A minibinder against cytochrome C

The surface of cytochrome C covered by this binder had two parts: an extended loop rich in hydrophobic side chains, and a neighbouring helical face where glycine and proline lay beside positively charged residues. All structures and binding effects described here were predicted by computation, with no experimental measurements behind them.

The target sequence: MRTTVFLFCFFICLASCKEQTEIAKTEKEPLIMVEQSEMALLMNEMFAFNESIKQQIKEGKLHNVYPEHFNKIHTAVLTDPTDRNAAFKKDAQHFLDAQKSLFEVTSTEELKTYYNNAVNACISCHEVTCVGPIPRIKKLFIK

The starting binder, 69 residues long: MSEEKREELYDFIDDDLKKLEDKSPEERAEIAKKIMEKKGITLEDFVELLNQYQPNPNLSYEIAKELLK

Backbone model:
């Protein structure tokens, strides 16, 4: 009896914390879009920009310069502030350097290689931070 | 959400929704809803992907918001 009560208290606590009531496929009538963080909005901007760059490279010429506001990757508010650790800072800077190098290339034959290096830098950071969008980021590669 | 489901949703975003950029918000939502029904994509899964897995195109968020009205 007392052992059972002990185990049930532990499970009840877990049940309270989890979406077991939400697991129930009994979804609430209203679905809600959550507000995006400053970092999430910046990531959306980076993705859209590189989609445009992919198309420009396929057409043989860049029409942009390096977007200086991408440097905000080092200051943008994250949903979980503890995610901004030493590895994050290193990977973020590696991405910025790779992105910037693309716009310093003078040969059109090298554009694809430098672009794909920047996409690899996106993936490297995401592999240790947030793996969920990696399948979408991989779509940026120029074959 | 499984990787396979995420890939299915990303294909929907990139191949189906992207083509709707030139349409009105209402037309986008109507067409997207029909495609989702045909492909078996639920609004719940679409919203879950946008809430939990960034980055995504701004157009996908606009369409999801219209569908939720």
């Amino acid at each position: 009896m007392r052992t059972t009560v002990f185990l049930f208290c532990f499970f009840i606590c877990l049940a309270s914390c989890k979406e077991q009531t939400e697991i129930a496929k009994t979804e609430k009538e209203p679905l809600i879009m959550v507000e995006q963080s400053e970092m999430a909005l910046l990531m959306n901007e980076m993705f859209a920009f590189n989609e445009s760059i992919k198309q420009q490279i396929k057409e043989g010429k860049l029409h942009n310069v390096y977007p200086e506001h991408f440097n905000k990757i080092h200051t943008a508010v994250l949903t979980d502030p503890t995610d901004r650790n030493a590895a994050f800072k290193k990977d973020a800077q590696h991405f910025l350097d790779a992105q910037k190098s693309l716009f310093e290339v003078t040969s059109t034959e090298e554009l694809k290689t430098y672009y794909n290096n920047a996409v690899n830098a996106c993936i490297s950071c995401h592999e240790v931070t947030c793996v969920g969008p990696i399948p979408r980021i991989k779509k940026l590669f120029i074959k | 959400m499984s990787e396979e489901k995420r890939e299915e949703l990303y294909d929907f975003i990139d191949d189906d929704l992207k083509k709707l950029e030139d349409k009105s918000p209402e037309e986008r939502a109507e067409i997207a809803k029909k495609i989702m029904e045909k492909k078996g994509i639920t609004l719940e899964d679409f919203v879950e992907l946008l809430n939990q897995y960034q980055p995504n195109p701004n157009l996908s968020y606009e369409i999801a918001k219209e569908l939720l009205k």

The binder's third and fourth helices lay against the target's loop, from Leu31 to Gln36, while its first helix ran along the target's Gly132 to Lys139. Each variant was made from the working design, the best so far, and compared with it.

We began with glutamate 44 to arginine, in the binder's third helix, where the glutamate rested against the target's Leu31. The binder with this mutation was predicted to bind far less avidly than the working design. It had no reliable placement on the target, so its contacts could not be read, and the size of the loss went unexplained.

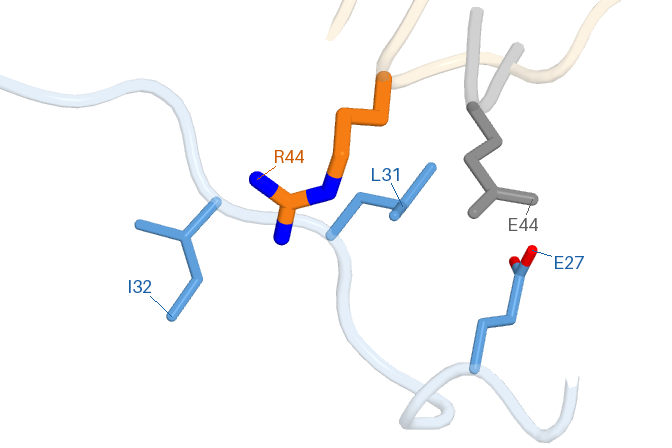
Glutamate 44 to arginine, overlaid on the earlier pose near the target's Glu27, Leu31 and Ile32, with the old side chain gray, the new one orange and target residues blue. The close-ups each come from a single predicted structure, whose polar contacts are dashed; the discussion ignores those that don't recur across predictions.

Next came proline 55 to asparagine, in the loop after the third helix. The proline sat against the target's Met43, Asn44, Phe47 and Pro133. Following this mutation, computed binding was weaker. No dependable pose emerged, but a polar amide may have been a poor match for that largely hydrophobic patch.

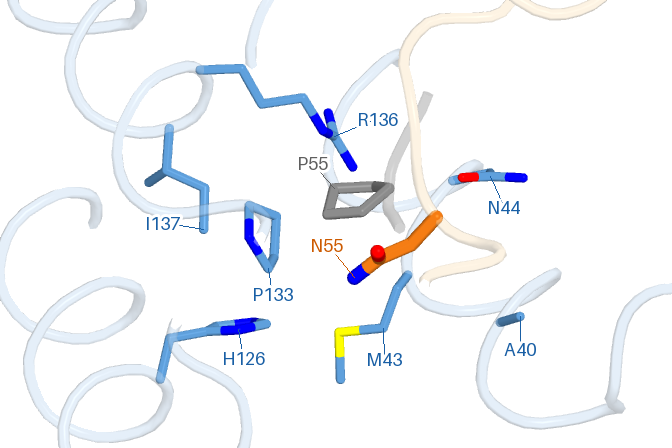
Proline 55 to asparagine, with the target's Met43, Asn44, Pro133 and Arg136.

Lysine 18 to isoleucine was then combined with glutamate 44 to arginine. The lysine formed a salt bridge with the target's Glu51, and the glutamate touched its Leu31. What the pair did to predicted binding was weaken it. The pose was uncertain, and nothing showed why the loss was milder than with the arginine alone.

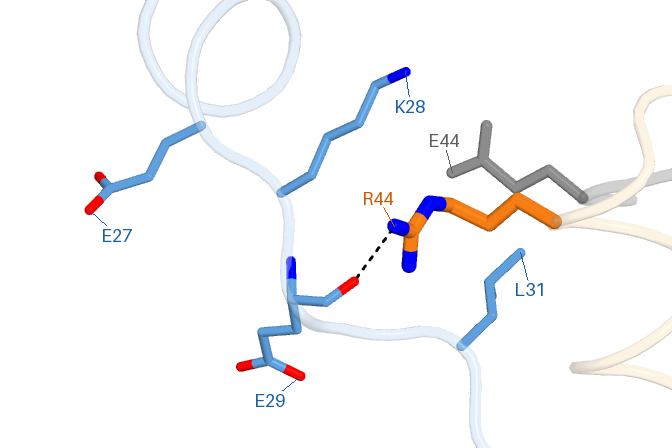
Glutamate 44 to arginine, with the target's Glu27, Lys28, Glu29 and Leu31.

Another variant joined asparagine 51 to tryptophan with glutamine 54 to asparagine. Asn51 hydrogen-bonded to the target's backbone at Ile32 and Val34, and Gln54 leaned on the target's Ala40. This binder was expected to bind less avidly, and it found no convincing pose. Tryptophan cannot reproduce an amide's hydrogen bonding, and asparagine has less reach than glutamine, so either could have contributed.

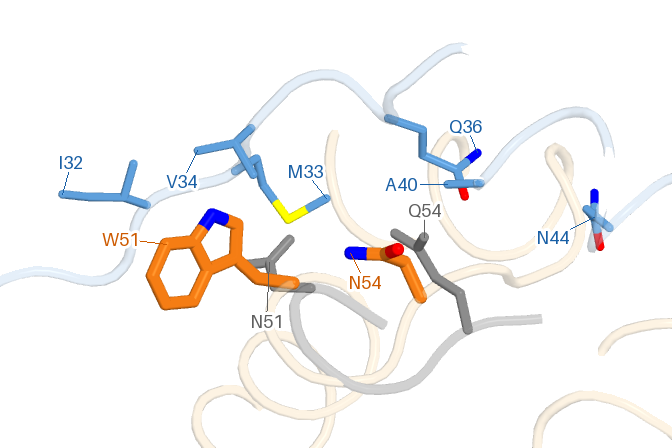
Asparagine 51 to tryptophan and glutamine 54 to asparagine, with the target's Ile32, Val34 and Ala40.

Glutamine 54 to asparagine was also paired with alanine 64 to glutamate. Gln54 met the target's Ala40, while Ala64, in the fourth helix, only grazed its Met33. Following these mutations, modelled binding was much weaker, with no trustworthy pose. A charge beside methionine may have been costly, though neither mutation was tested alone.

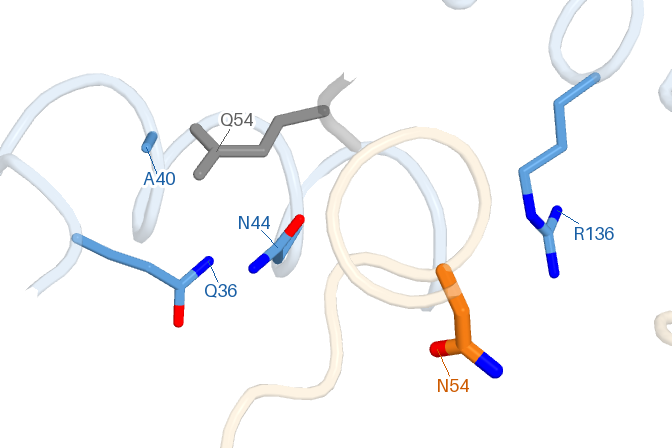
Glutamine 54 to asparagine, overlaid on the earlier pose near the target's Gln36, Ala40 and Asn44.

Proline 55 to arginine returned to the residue lying against the target's Met43, Asn44, Phe47 and Pro133. Its predicted effect was to weaken binding. The placement was again unreliable; arginine and asparagine together suggested that this patch disfavored larger, polar side chains.

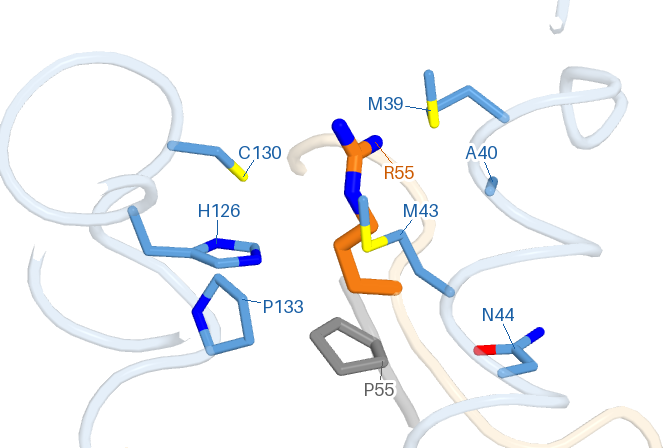
Proline 55 to arginine, with the target's Met43, Asn44, Cys130 and Pro133.

We then saw glutamate 7 to tryptophan together with leucine 68 to lysine. Glu7, in the first helix, touched the target's Pro135, and Leu68, in the fourth, covered its Leu31 and Met33. The binder with both was expected to bind far less avidly. No clear pose was found. Putting a charge on a hydrophobic contact was a plausible cause, but the bulky tryptophan could also have been responsible.

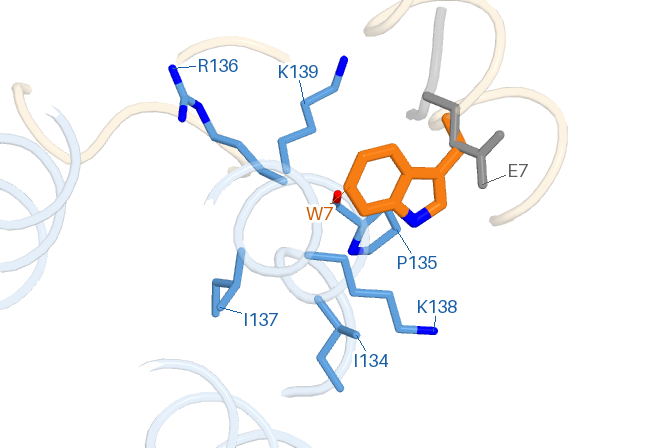
Glutamate 7 to tryptophan, overlaid on the earlier pose near the target's Pro135, Arg136 and Lys139.

Asparagine 56 to phenylalanine changed a loop residue whose backbone hydrogen-bonded to the target's Asn44. Following this mutation, the binder was predicted to bind more weakly. Its pose could not be trusted, though a large ring may have hindered the loop's approach.

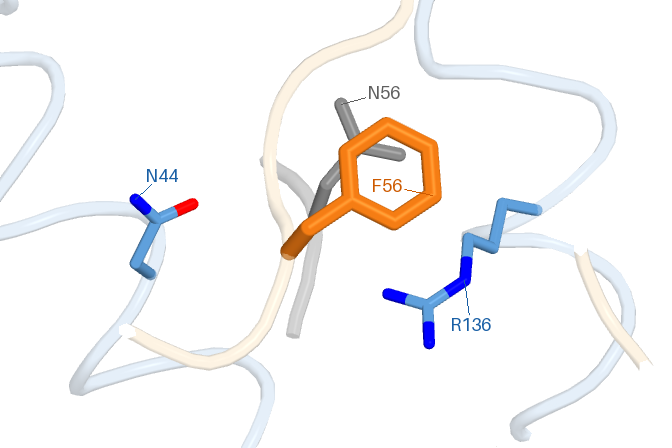
Asparagine 56 to phenylalanine, with the target's Asn44 and Arg136.

Aspartate 11 to tyrosine altered a first-helix residue that formed a salt bridge with the target's Lys139. What it did to computed binding was weaken it. There was no firm pose to inspect, but neutral tyrosine could not have replaced the charge pairing, which probably mattered.

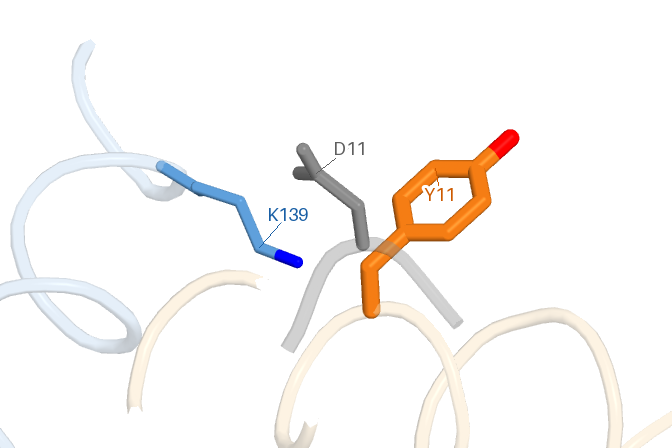
Aspartate 11 to tyrosine, with the target's Lys139.

Asparagine 56 to glycine revisited the residue whose backbone bonded to the target's Asn44. The binder with this mutation was predicted to bind more avidly, and it became the working design. Gly56 kept that bond and added a backbone hydrogen bond to the target's Arg136. The binder's Asn51, Tyr53 and Gln54 gained contacts with the target's Met33, Cys130 and Gln36, respectively, while Pro55 eased away from Met43 and Asn44, and Asp14 lost its salt bridge to Lys139. Glycine, small and free to adopt unusual backbone angles, probably let the loop settle more comfortably.

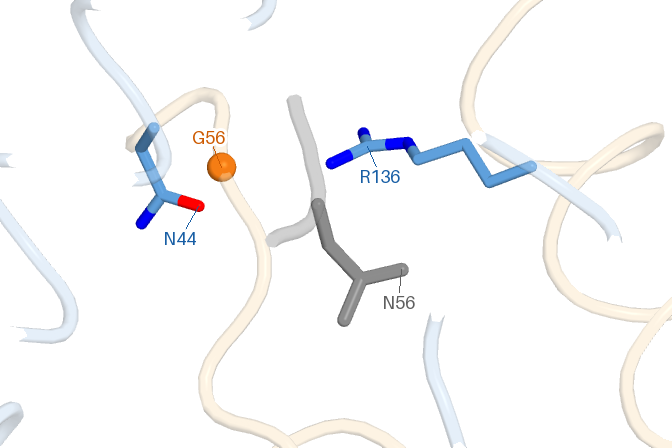
Asparagine 56 to glycine, with the target's Asn44 and Arg136.

On that background came proline 55 to methionine with glycine 56 to phenylalanine. The proline now only brushed the target's Gln36, Asn44 and Arg136, while the glycine's backbone bonded to the latter two. Following these mutations, predicted binding was much weaker. Met55 nevertheless reached the target's Phe47 and Pro133 and made a backbone bond to Arg136, and Phe56 lay against Arg136 while keeping the Asn44 bond. The first helix shifted, with Arg6 losing its bond to the target's Gly132 and Glu7 leaving Pro135. Extra bulk in the loop may have unseated the rest of the binder.

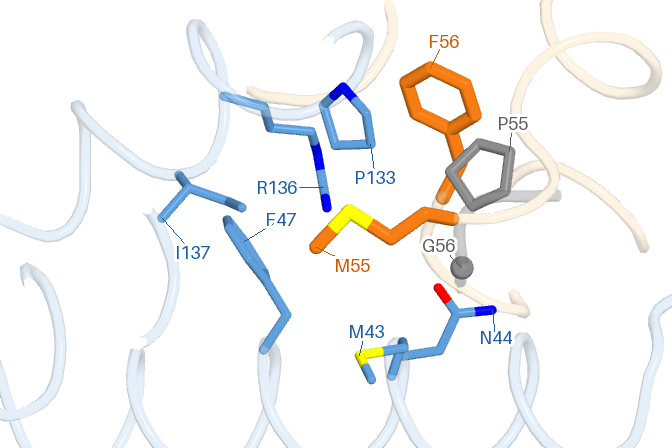
Proline 55 to methionine and glycine 56 to phenylalanine, with the target's Asn44, Phe47, Pro133 and Arg136.

Lysine 19 to glycine changed a residue after the first helix that had no lasting contact with the target. The modelled effect was to weaken binding. The glycine made no steady contact either, but its neighbour Lys18 lost the salt bridge to the target's Glu51, perhaps because their loop had loosened.

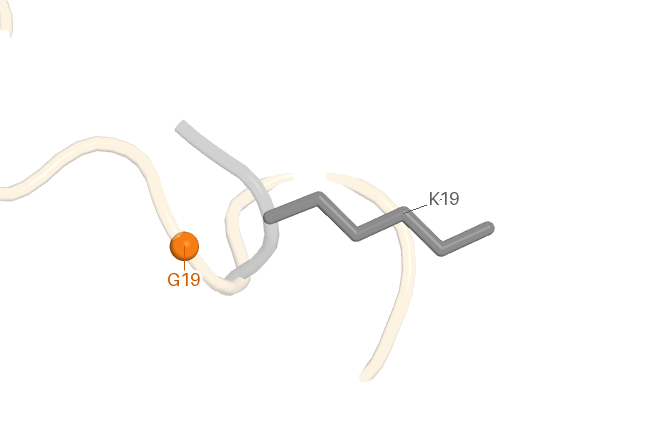
Lysine 19 to glycine, with no target residue close enough to be drawn.

Glycine 56 to aspartate put a negative charge on the residue whose backbone bonded to the target's Asn44 and Arg136. This binder was expected to bind far less avidly than the working design. Asp56 kept only the Asn44 bond and formed no salt bridge with Arg136. The binder's Gln54 also lost a hydrogen bond to the target's Ser37, although Asp14 regained Lys139. As with asparagine and phenylalanine, a side chain here seemed to hamper the loop.

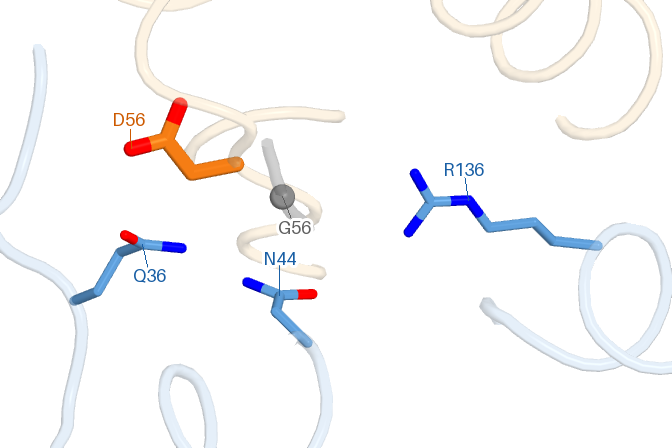
Glycine 56 to aspartate, with the target's Gln36, Asn44 and Arg136.

Glutamine 52 to phenylalanine changed a third-helix residue with no persistent target contact. Following this mutation, computed binding was much weaker, and no credible pose remained. The contacts offered no explanation.

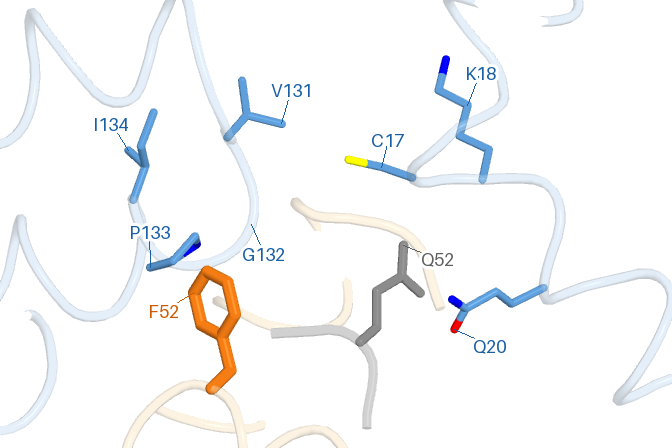
Glutamine 52 to phenylalanine, overlaid on the earlier pose near the target's Val131, Gly132 and Pro133.

Alanine 64 to valine enlarged a side chain that now rested on the target's Met33. What this did to predicted binding was weaken it. Valine still touched Met33, and the first helix gained contacts, but the binder's Tyr53 left the target's Cys130 and Gln54 lost its bonds to Gln36 and Ser37. A branched side chain, less suited to a helix, may have nudged the binder out of position.

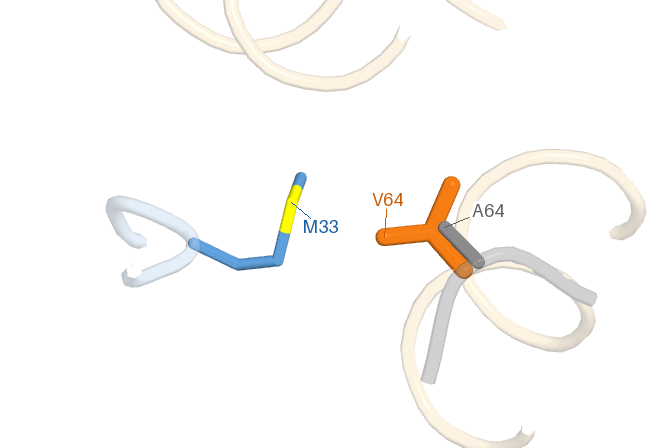
Alanine 64 to valine, with the target's Met33.

Leucine 68 to phenylalanine replaced the side chain covering the target's Leu31 and Met33. The binder with this mutation was predicted to bind far less avidly. The ring touched both residues, but the binder's Leu50 lost Met33. Shape therefore seemed to matter in this cluster, as well as hydrophobicity.

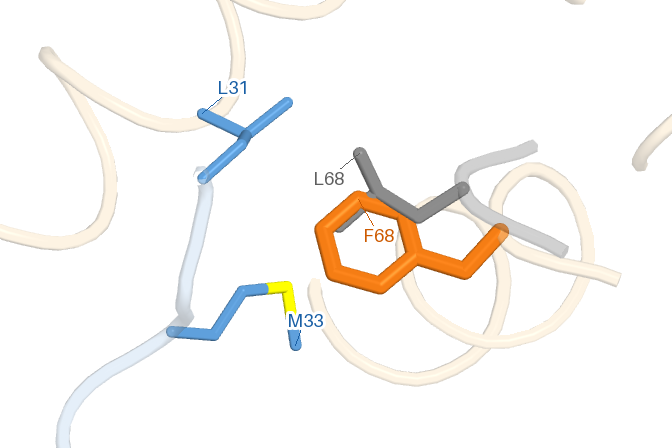
Leucine 68 to phenylalanine, with the target's Leu31 and Met33.

Lysine 19 to glycine was also combined with proline 55 to alanine. The lysine had no steady target contact, and the proline just skimmed the target's Gln36, Asn44 and Arg136. Following these mutations, modelled binding was stronger, and both were carried forward. Gly19 stayed clear of the target, while Ala55 and Tyr53 settled against its Pro133. The binder's Tyr10 and Tyr61 gained hydrogen bonds to the target's Lys139 and Gln36, respectively, though Val47 left Leu31, Tyr53 left Cys130, and Gln54 lost its backbone bond to Gln36. Because Gly19 alone had been unfavorable, the small, nonpolar alanine was the likelier source of the gain, although it was never tested by itself.

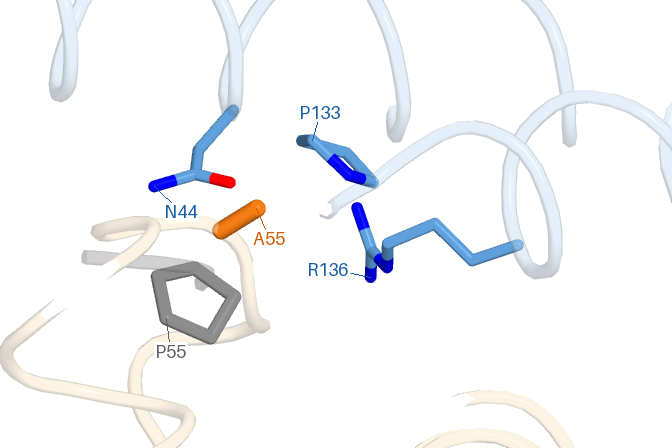
Proline 55 to alanine, with the target's Asn44, Pro133 and Arg136.

That variant was the best overall, carrying lysine 19 to glycine, proline 55 to alanine and asparagine 56 to glycine. It had a confidently modelled interface and was predicted to bind far more strongly than the starting binder.

The final sequence: MSEEKREELYDFIDDDLKGLEDKSPEERAEIAKKIMEKKGITLEDFVELLNQYQAGPNLSYEIAKELLK

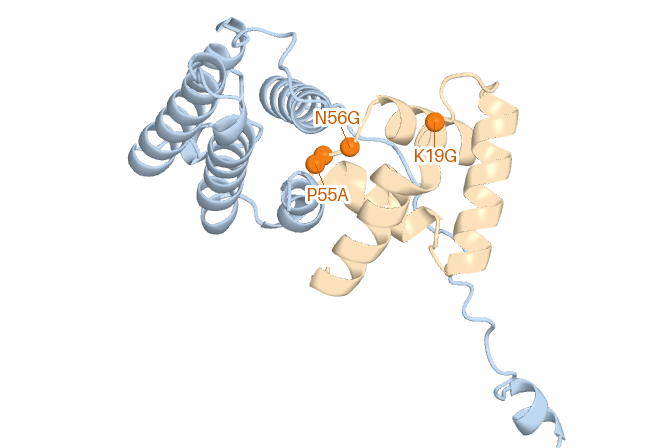
The final complex, with the target pale blue, the binder pale orange and the side chains that differ from the start as orange spheres.

So what did this target want? The predictions favored a closely fitted hydrophobic cover for its Leu31 and Met33, supplied by the binder's Val47, Leu50, Tyr61, Ala64 and Leu68, with Glu44 retained alongside. They favored keeping the amides of Asn51 and Gln54, which hydrogen-bonded to the backbone of that same target loop. In the first helix, Arg6 and Tyr10 covered the target's stretch around Gly132 and Pro133, while acidic residues at 11, 14 and 15 paired with its Arg136 and Lys139.

The clearest preference was for a small binder loop, with alanine at 55 against the target's Pro133 and glycine at 56 offering its backbone to Asn44. The predictions argued against larger side chains at those positions, extra bulk at 52, 64 or 68, arginine at 44, and giving up the negative charge at 11.